Interviewer: The target is Cystatin domain-containing protein, from Fagaceae: MKALNCFYLLSLLTLSLYATAMGGTGVFLDKGGWQPIRDVKDPFIQTLGWISVTQHNKRTGPPLSFVEVFKADIRKDKGTYYRVDLTAKDRLVSKKYQAIILELEEGLDLMSFTPLGR

The starting minibinder is: SEEEVAEKAEYVIRAAEELAELAEEKDMEDPETRILIAFIVKIAINFIFMSREERRRAVRRAKSVLEFFFEDNGLPDSEVLERIHELLDEALQ

Folding the sequences together gives this model.
């Protein structure tokens, strides 16, 4: 029933308008370093976060539950590197982590996943 | 051409619709599923305004993210998933 999905469609439209209004990454400030991504709430950036946690969970225990990405940086070098700072729950305790993901034409690859401390 | 871009945008729209139907059918309303669907919908909405390089990158990203999603959720139903992949592949051509 299409009325049943009305809230769902409105949610998708809202997210799309928000992401479009906040879109873009700053990529030209420093060729040798990381540049901040202004739209951290972009669905692709959030996706990088949960992929990072998911891949980490496959390699290690205990499993973490993804919460959100709250800071992200981009570095273009042969491919595109993303550095995301994310919150994930270790059981009932929220902790912060930093992941580095490499994007190539063939896919996404988790390069590192490290705690940010307290 | 404008006709080819419009055709490719329709493939992305259809893929987003198939994913949303799969998510509803499997009762997958978790945040990760919503983020994935939002990501694909954003591509569809912006498709006609993207350059050729941006369109190719966007669709390749969608395919990569979808593969992680399937792997993580252990989805056994390959027919719908294959159809979503075929739609995205058509959008790449």
């Amino acid at each position: 029933m299409k009325a049943l999905n009305c809230f769902y469609l409105l949610s998708l439209l809202t997210l799309s308008l928000y992401a479009t209004a906040m879109g873009g990454t700053g990529v030209f400030l420093d060729k040798g370093g990381w540049q901040p991504i202004r739209d951290v709430k972009d669905p692709f950036i959030q996706t990088l976060g949960w992929i990072s946690v998911t891949q980490h969970n496959k390699r290690t225990g205990p499993p973490l539950s993804f919460v959100e990405v709250f800071k992200a940086d981009i570095r273009k070098d042969k491919g595109t590197y993303y550095r995301v700072d994310l919150t994930a729950k270790d059981r009932l305790v929220s902790k912060k982590y930093q992941a580095i993901i490499l994007e190539l034409e063939e896919g996404l690859d988790l390069m590192s996943f490290t705690p940010l401390g307290r | 051409s404008e006709e080819e871009v419009a055709e490719k945008a329709e493939y992305v729209i259809r893929a987003a619709e198939e994913l949303a139907e799969l998510a509803e059918e499997k009762d997958m309303e978790d945040p990760e599923t919503r983020i994935l669907i939002a990501f694909i919908v954003k591509i569809a909405i912006n498709f006609i305004f993207m350059s050729r390089e941006e369109r190719r990158r966007a669709v390749r990203r969608a395919k990569s993210v979808l593969e992680f999603f399937f792997e993580d959720n252990g989805l056994p139903d390959s027919e719908v998933l294959e159809r979503i992949h075929e739609l995205l592949d058509e959008a790449l051509q």

Designer: All structures and binding effects here are computed predictions, not measurements.

Interviewer: Binder F68 rests against target I51, Q55 and L108, and binder F69 against target W50. Does F68R with F69L favour or disfavour binding?

Designer: It disfavours predicted binding. No reliable pose emerges, perhaps because this largely hydrophobic patch needs aromatic cover. The starting design remains the template.

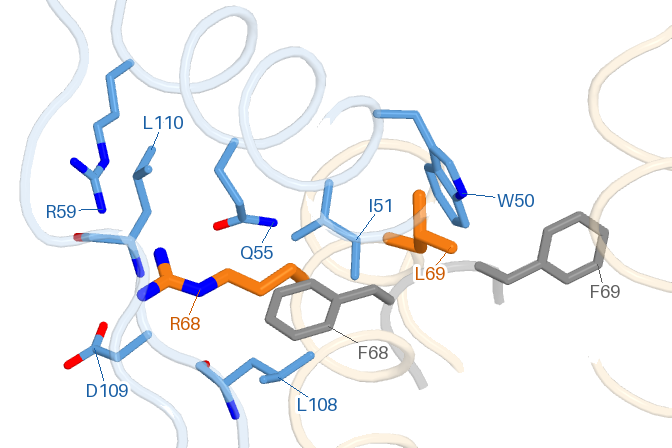
F68R and F69L overlaid on the earlier pose near target W50, I51 and L108, with old side chains gray, new ones orange and target residues blue. Here and below, any dashes link polar atoms that lie close in one sampled model; a bond that most other predictions lack is treated as absent in the text.

Interviewer: Binder I35 touches target Q46 and T47, and binder D72 touches target T54. What follows from I35L with D72E?

Designer: Greatly enhanced predicted binding, and this becomes the template. Both keep their partners, while the pose shifts and binder R60 reaches target E105. The new shapes may fit better, though neither substitution is isolated.

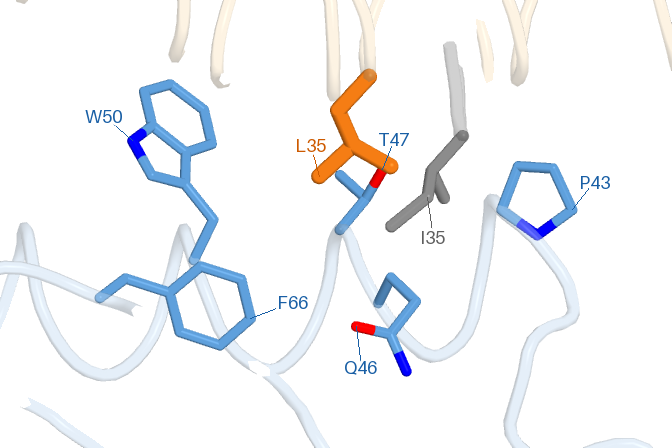
I35L beside target Q46 and T47.

Interviewer: Binder I13 has no steady target contact. Binder R61 lies against target F44 and E103, hydrogen-bonding to Y82 and salt-bridging E103. Is I13L with R61H beneficial, detrimental or neutral?

Designer: Strongly detrimental in the prediction, with no dependable pose. Histidine probably cannot reproduce arginine's network.

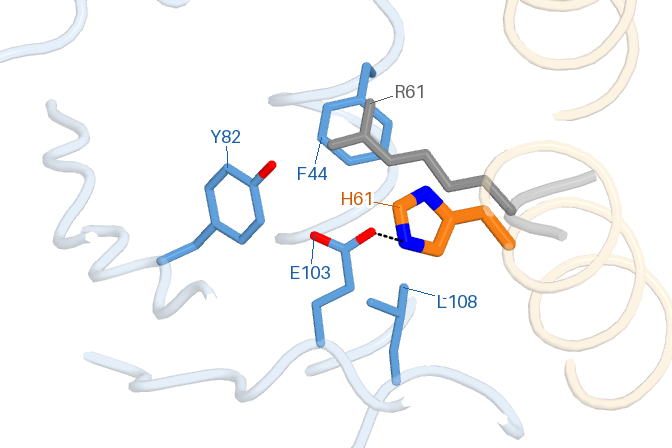
R61H near target F44, Y82 and E103.

Interviewer: Binder K42 salt-bridges target D42 and touches P43; binder F69 meets target W50. Does K42F with F69Y lose affinity?

Designer: Yes, predicted affinity falls sharply, and the pose is uncertain. Removing the salt bridge is a plausible cause, although the added hydroxyl could contribute.

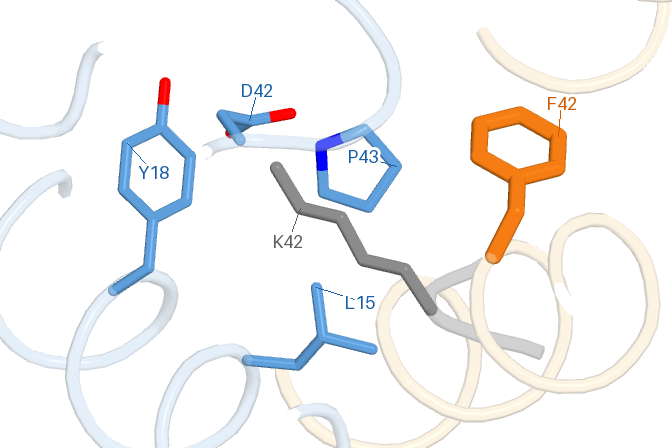
K42F overlaid on the earlier pose near target D42 and P43.

Interviewer: Binder F49 grazes target A19, binder R60 touches target E105, and binder F68 contacts target W50, I51, Q55 and L108. Do F49Y, R60N and F68Y favour or disfavour binding?

Designer: They favour predicted binding, and all enter the template. Y49 has no steady contact and N60 only brushes E105. Y68 keeps I51 and Q55, and its hydroxyl bonds to L108's backbone, possibly anchoring the ring. The shifted pose also brings binder I37 against target Y8.

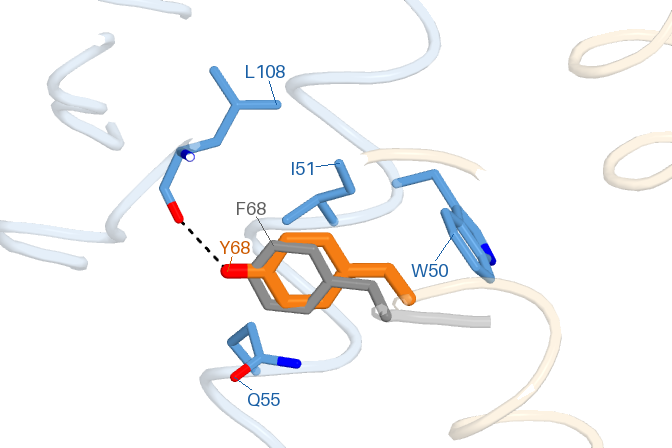
F68Y among target W50, I51, Q55 and L108.

Interviewer: Binder L35 touches target P43 and Q46, binder I37 meets target Y8, and binder N60 brushes target E105. What follows from L35I, I37M and N60K?

Designer: Greatly reduced predicted binding. Without a trustworthy pose, contacts cannot explain it.

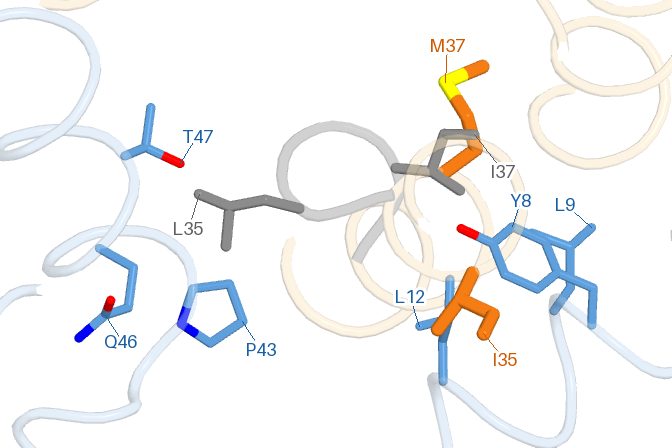
L35I and I37M overlaid on the earlier pose near target Y8, P43 and Q46.

Interviewer: Binder E24 grazes target N5, and binder A38 sits against target L12. How would you label E24Y with A38T?

Designer: Detrimental, as modelled. Y24 finds no steady partner, T38 meets target P43, and binder I37 leaves target Y8. The bulkier threonine may be displacing the binder.

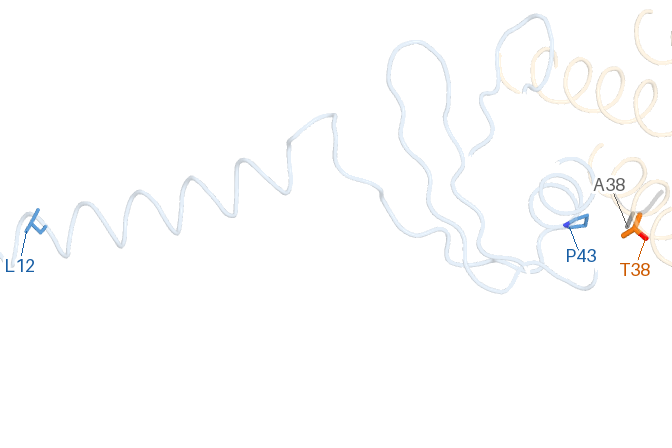
A38T with target L12 and P43.

Interviewer: Binder E32 touches target W50, while binder S64 skims target G107 and L108. Does E32P with S64I lose affinity?

Designer: No, it gains predicted affinity and becomes the template. P32 keeps W50, I64 settles against G107 and L108, and binder Y68 adds packing against L108. More nonpolar contact probably helps, though either substitution could be responsible.

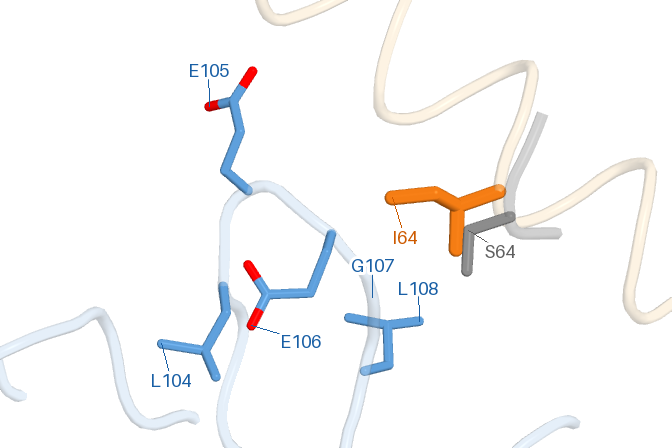
S64I beside target G107 and L108.

Interviewer: Binder R61 engages target F44, Y82 and E103; binder Y68 engages target I51, Q55 and L108. Does R61H with Y68F favour or disfavour binding?

Designer: It strongly disfavours predicted binding. In a shifted pose, H61 keeps F44 and hydrogen-bonds to E103, but loses Y82 and the salt bridge. F68 gains target W50 and T54 but loses L108, including the backbone bond. Those lost polar links probably matter.

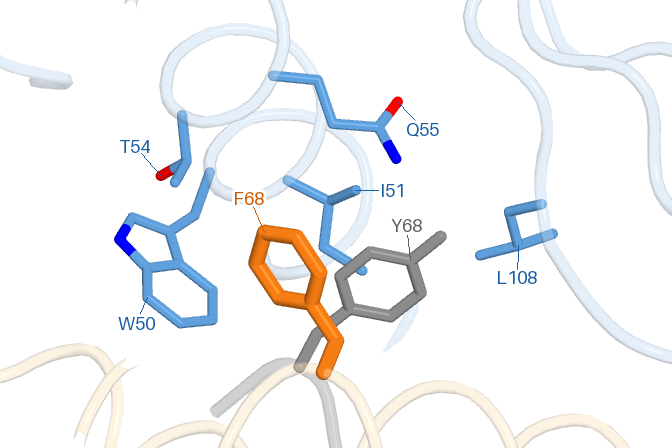
Y68F among target W50, I51, T54, Q55 and L108.

Interviewer: Binder E17 and V41 lack steady target contacts. What follows from E17M with V41L?

Designer: Essentially unaltered predicted binding, so the template stays. The pose moves, but neither new residue engages the target, which may explain the tie.

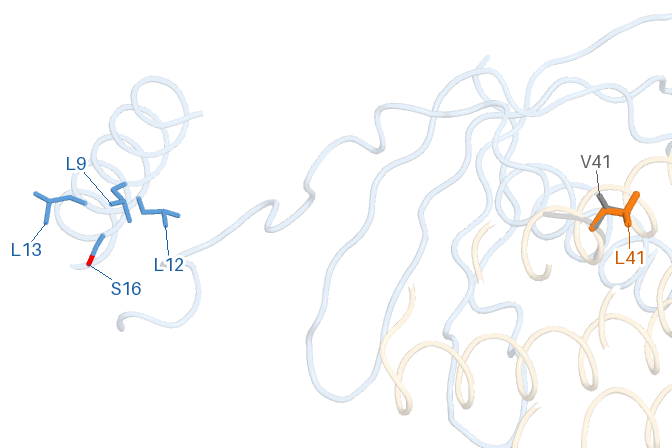
V41L with target L9, L12, L13 and S16.

Interviewer: Binder A20 has no steady target partner, and binder E72 touches target W50 and T54. Which label fits A20S with E72H?

Designer: Neutral in the prediction, and neither is kept. S20 stays unengaged and H72 retains both partners, suggesting that packing matters more than charge there. Binder A38 replaces F39 against target P43.

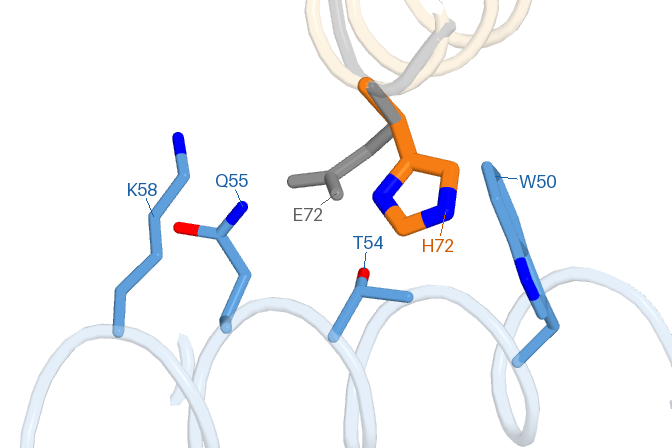
E72H beside target W50 and T54.

Interviewer: Binder F39 covers target P43 and F44; binder I64 covers target G107 and L108. Does F39W with I64R lose affinity?

Designer: Yes, much predicted affinity is lost. W39 keeps its partners, while R64 turns to target E105 and E106 and salt-bridges E103. The pose shifts, and binder L35, K42 and N60 lose contacts. The new salt bridge apparently cannot offset that disruption.

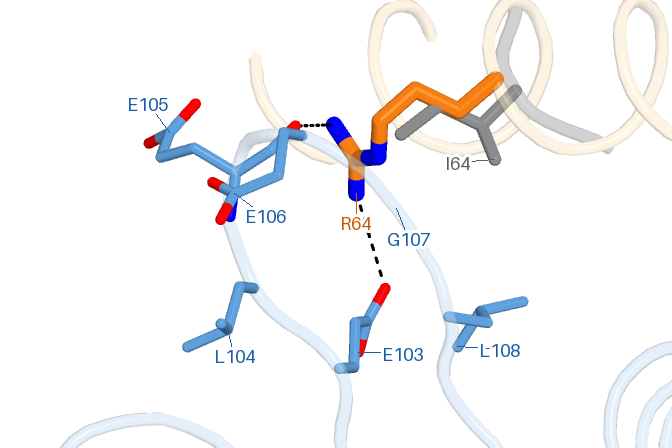
I64R alongside target E103 through L108.

Interviewer: Binder R57 salt-bridges target E103, binder R61 holds target F44, Y82 and E103, and binder Y68 bonds to target L108. Do R57E, R61H and Y68F favour or disfavour binding?

Designer: They strongly disfavour predicted binding. H61 and F68 lose the same polar links as before, and E57 puts negative charge near E103, probably adding repulsion.

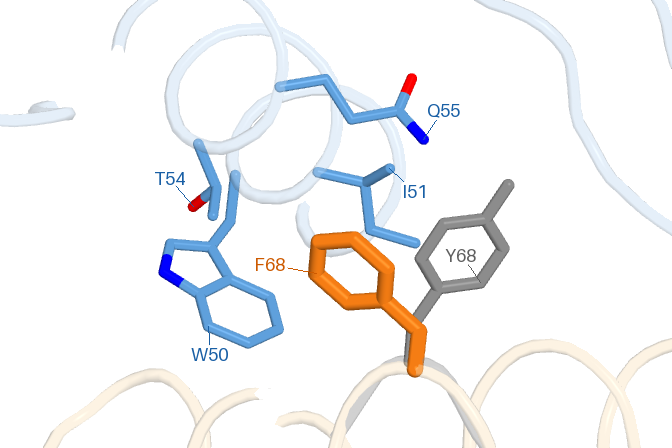
Y68F near target W50, I51, T54 and Q55, with the old binder overlaid on the new pose.

Interviewer: Binder E24 now lacks steady target contact, while binder R61 holds target F44, Y82 and E103. What follows from E24M with R61E?

Designer: Reduced predicted binding. M24 stays unengaged. In a shifted pose, E61 still touches F44 and E103, but the lost hydrogen bond and salt bridge probably cost it. Contacts don't explain why facing a like charge hurts less than the histidine designs do.

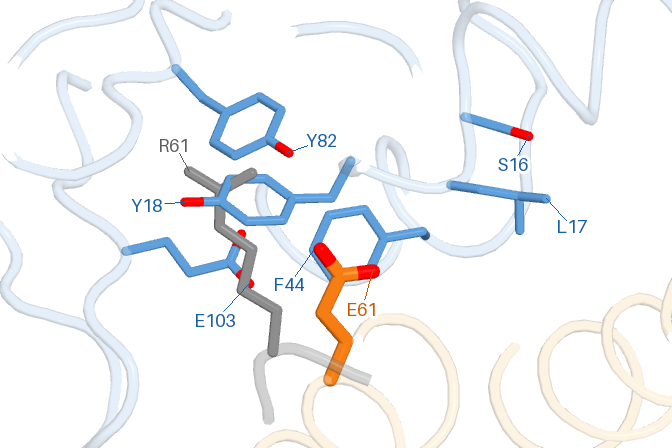
R61E near target F44, Y82 and E103.

Interviewer: Binder F39 meets target P43 and F44, and binder I64 meets target G107 and L108. Is F39Y with I64L beneficial, detrimental or neutral?

Designer: Strongly detrimental, as computed. Y39 keeps only F44, L64 trades L108 for target E106, and binder K42, V65 and Y68 lose some packing. Exact shape seems important at one or both positions.

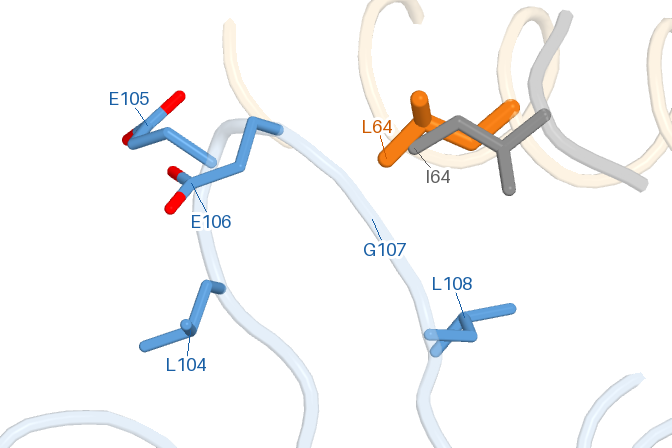
I64L beside target E106, G107 and L108.

Interviewer: Binder N60 hydrogen-bonds to target E105's backbone, binder R61 holds target F44, Y82 and E103, and binder N73 has no steady partner. Do N60R, R61H and N73R cost affinity?

Designer: Yes, predicted affinity drops steeply. The pose shifts: R60 salt-bridges E103 and bonds to target L104's backbone, binder R57 takes over Y82, and R73 stays unengaged. H61 loses its salt bridge, as does binder R56 with E105. Neighbouring arginines apparently cannot replace R61.

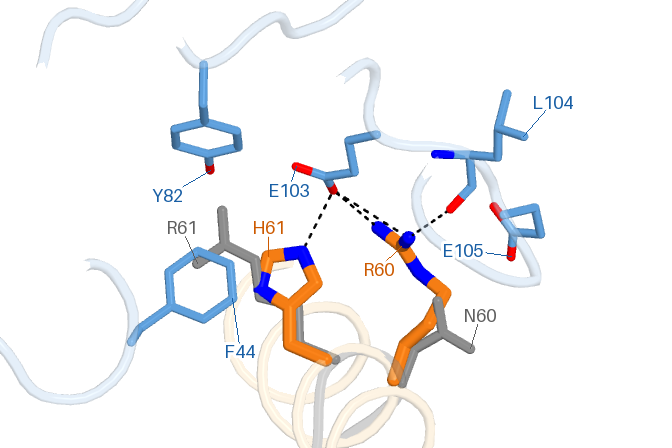
R61H and N60R near target Y82, E103 and L104, with the old binder overlaid on the new pose.

Interviewer: Which design comes out best overall?

Designer: The one carrying E32P, I35L, F49Y, R60N, S64I, F68Y and D72E, predicted to bind far better than the start, with a confidently modelled interface: SEEEVAEKAEYVIRAAEELAELAEEKDMEDPPTRLLIAFIVKIAINFIYMSREERRRAVNRAKIVLEYFFEENGLPDSEVLERIHELLDEALQ

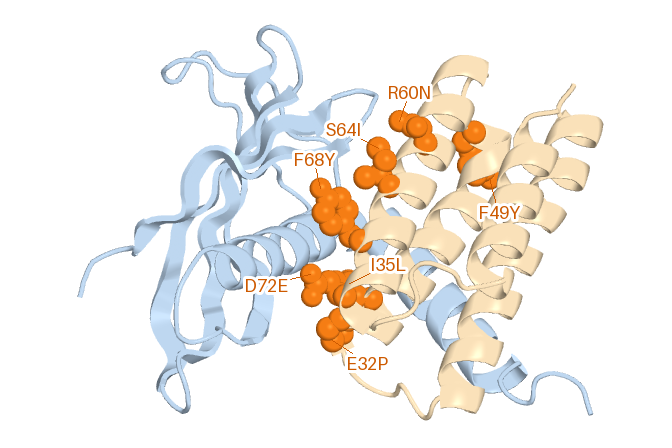
The final complex, with the target pale blue, the binder pale orange and changed side chains as orange spheres.

Interviewer: What does this target want from a binder?

Designer: The predictions favour close packing bordered by complementary charges. On the binder's second helix, P32, L35 and F39 cover target P43, F44, Q46, T47 and W50, while positive K42 pairs with target D39 and D42.

On the third helix, they favour arginine at 61 for target F44, Y82 and E103, isoleucine at 64 for target G107 and L108, and tyrosine at 68 for packing plus a backbone hydrogen bond. Binder F69 and E72 flank target W50, with histidine tolerated at 72. Binder R56, R57 and E71 pair with target E105, E103 and K58, respectively.

The predictions discourage replacing binder R61 or K42, placing acids near target E103, and reshaping the packing at binder positions 35, 39, 64, 68 and 69, even conservatively. Because the substitutions come in groups, each single-position preference remains an inference.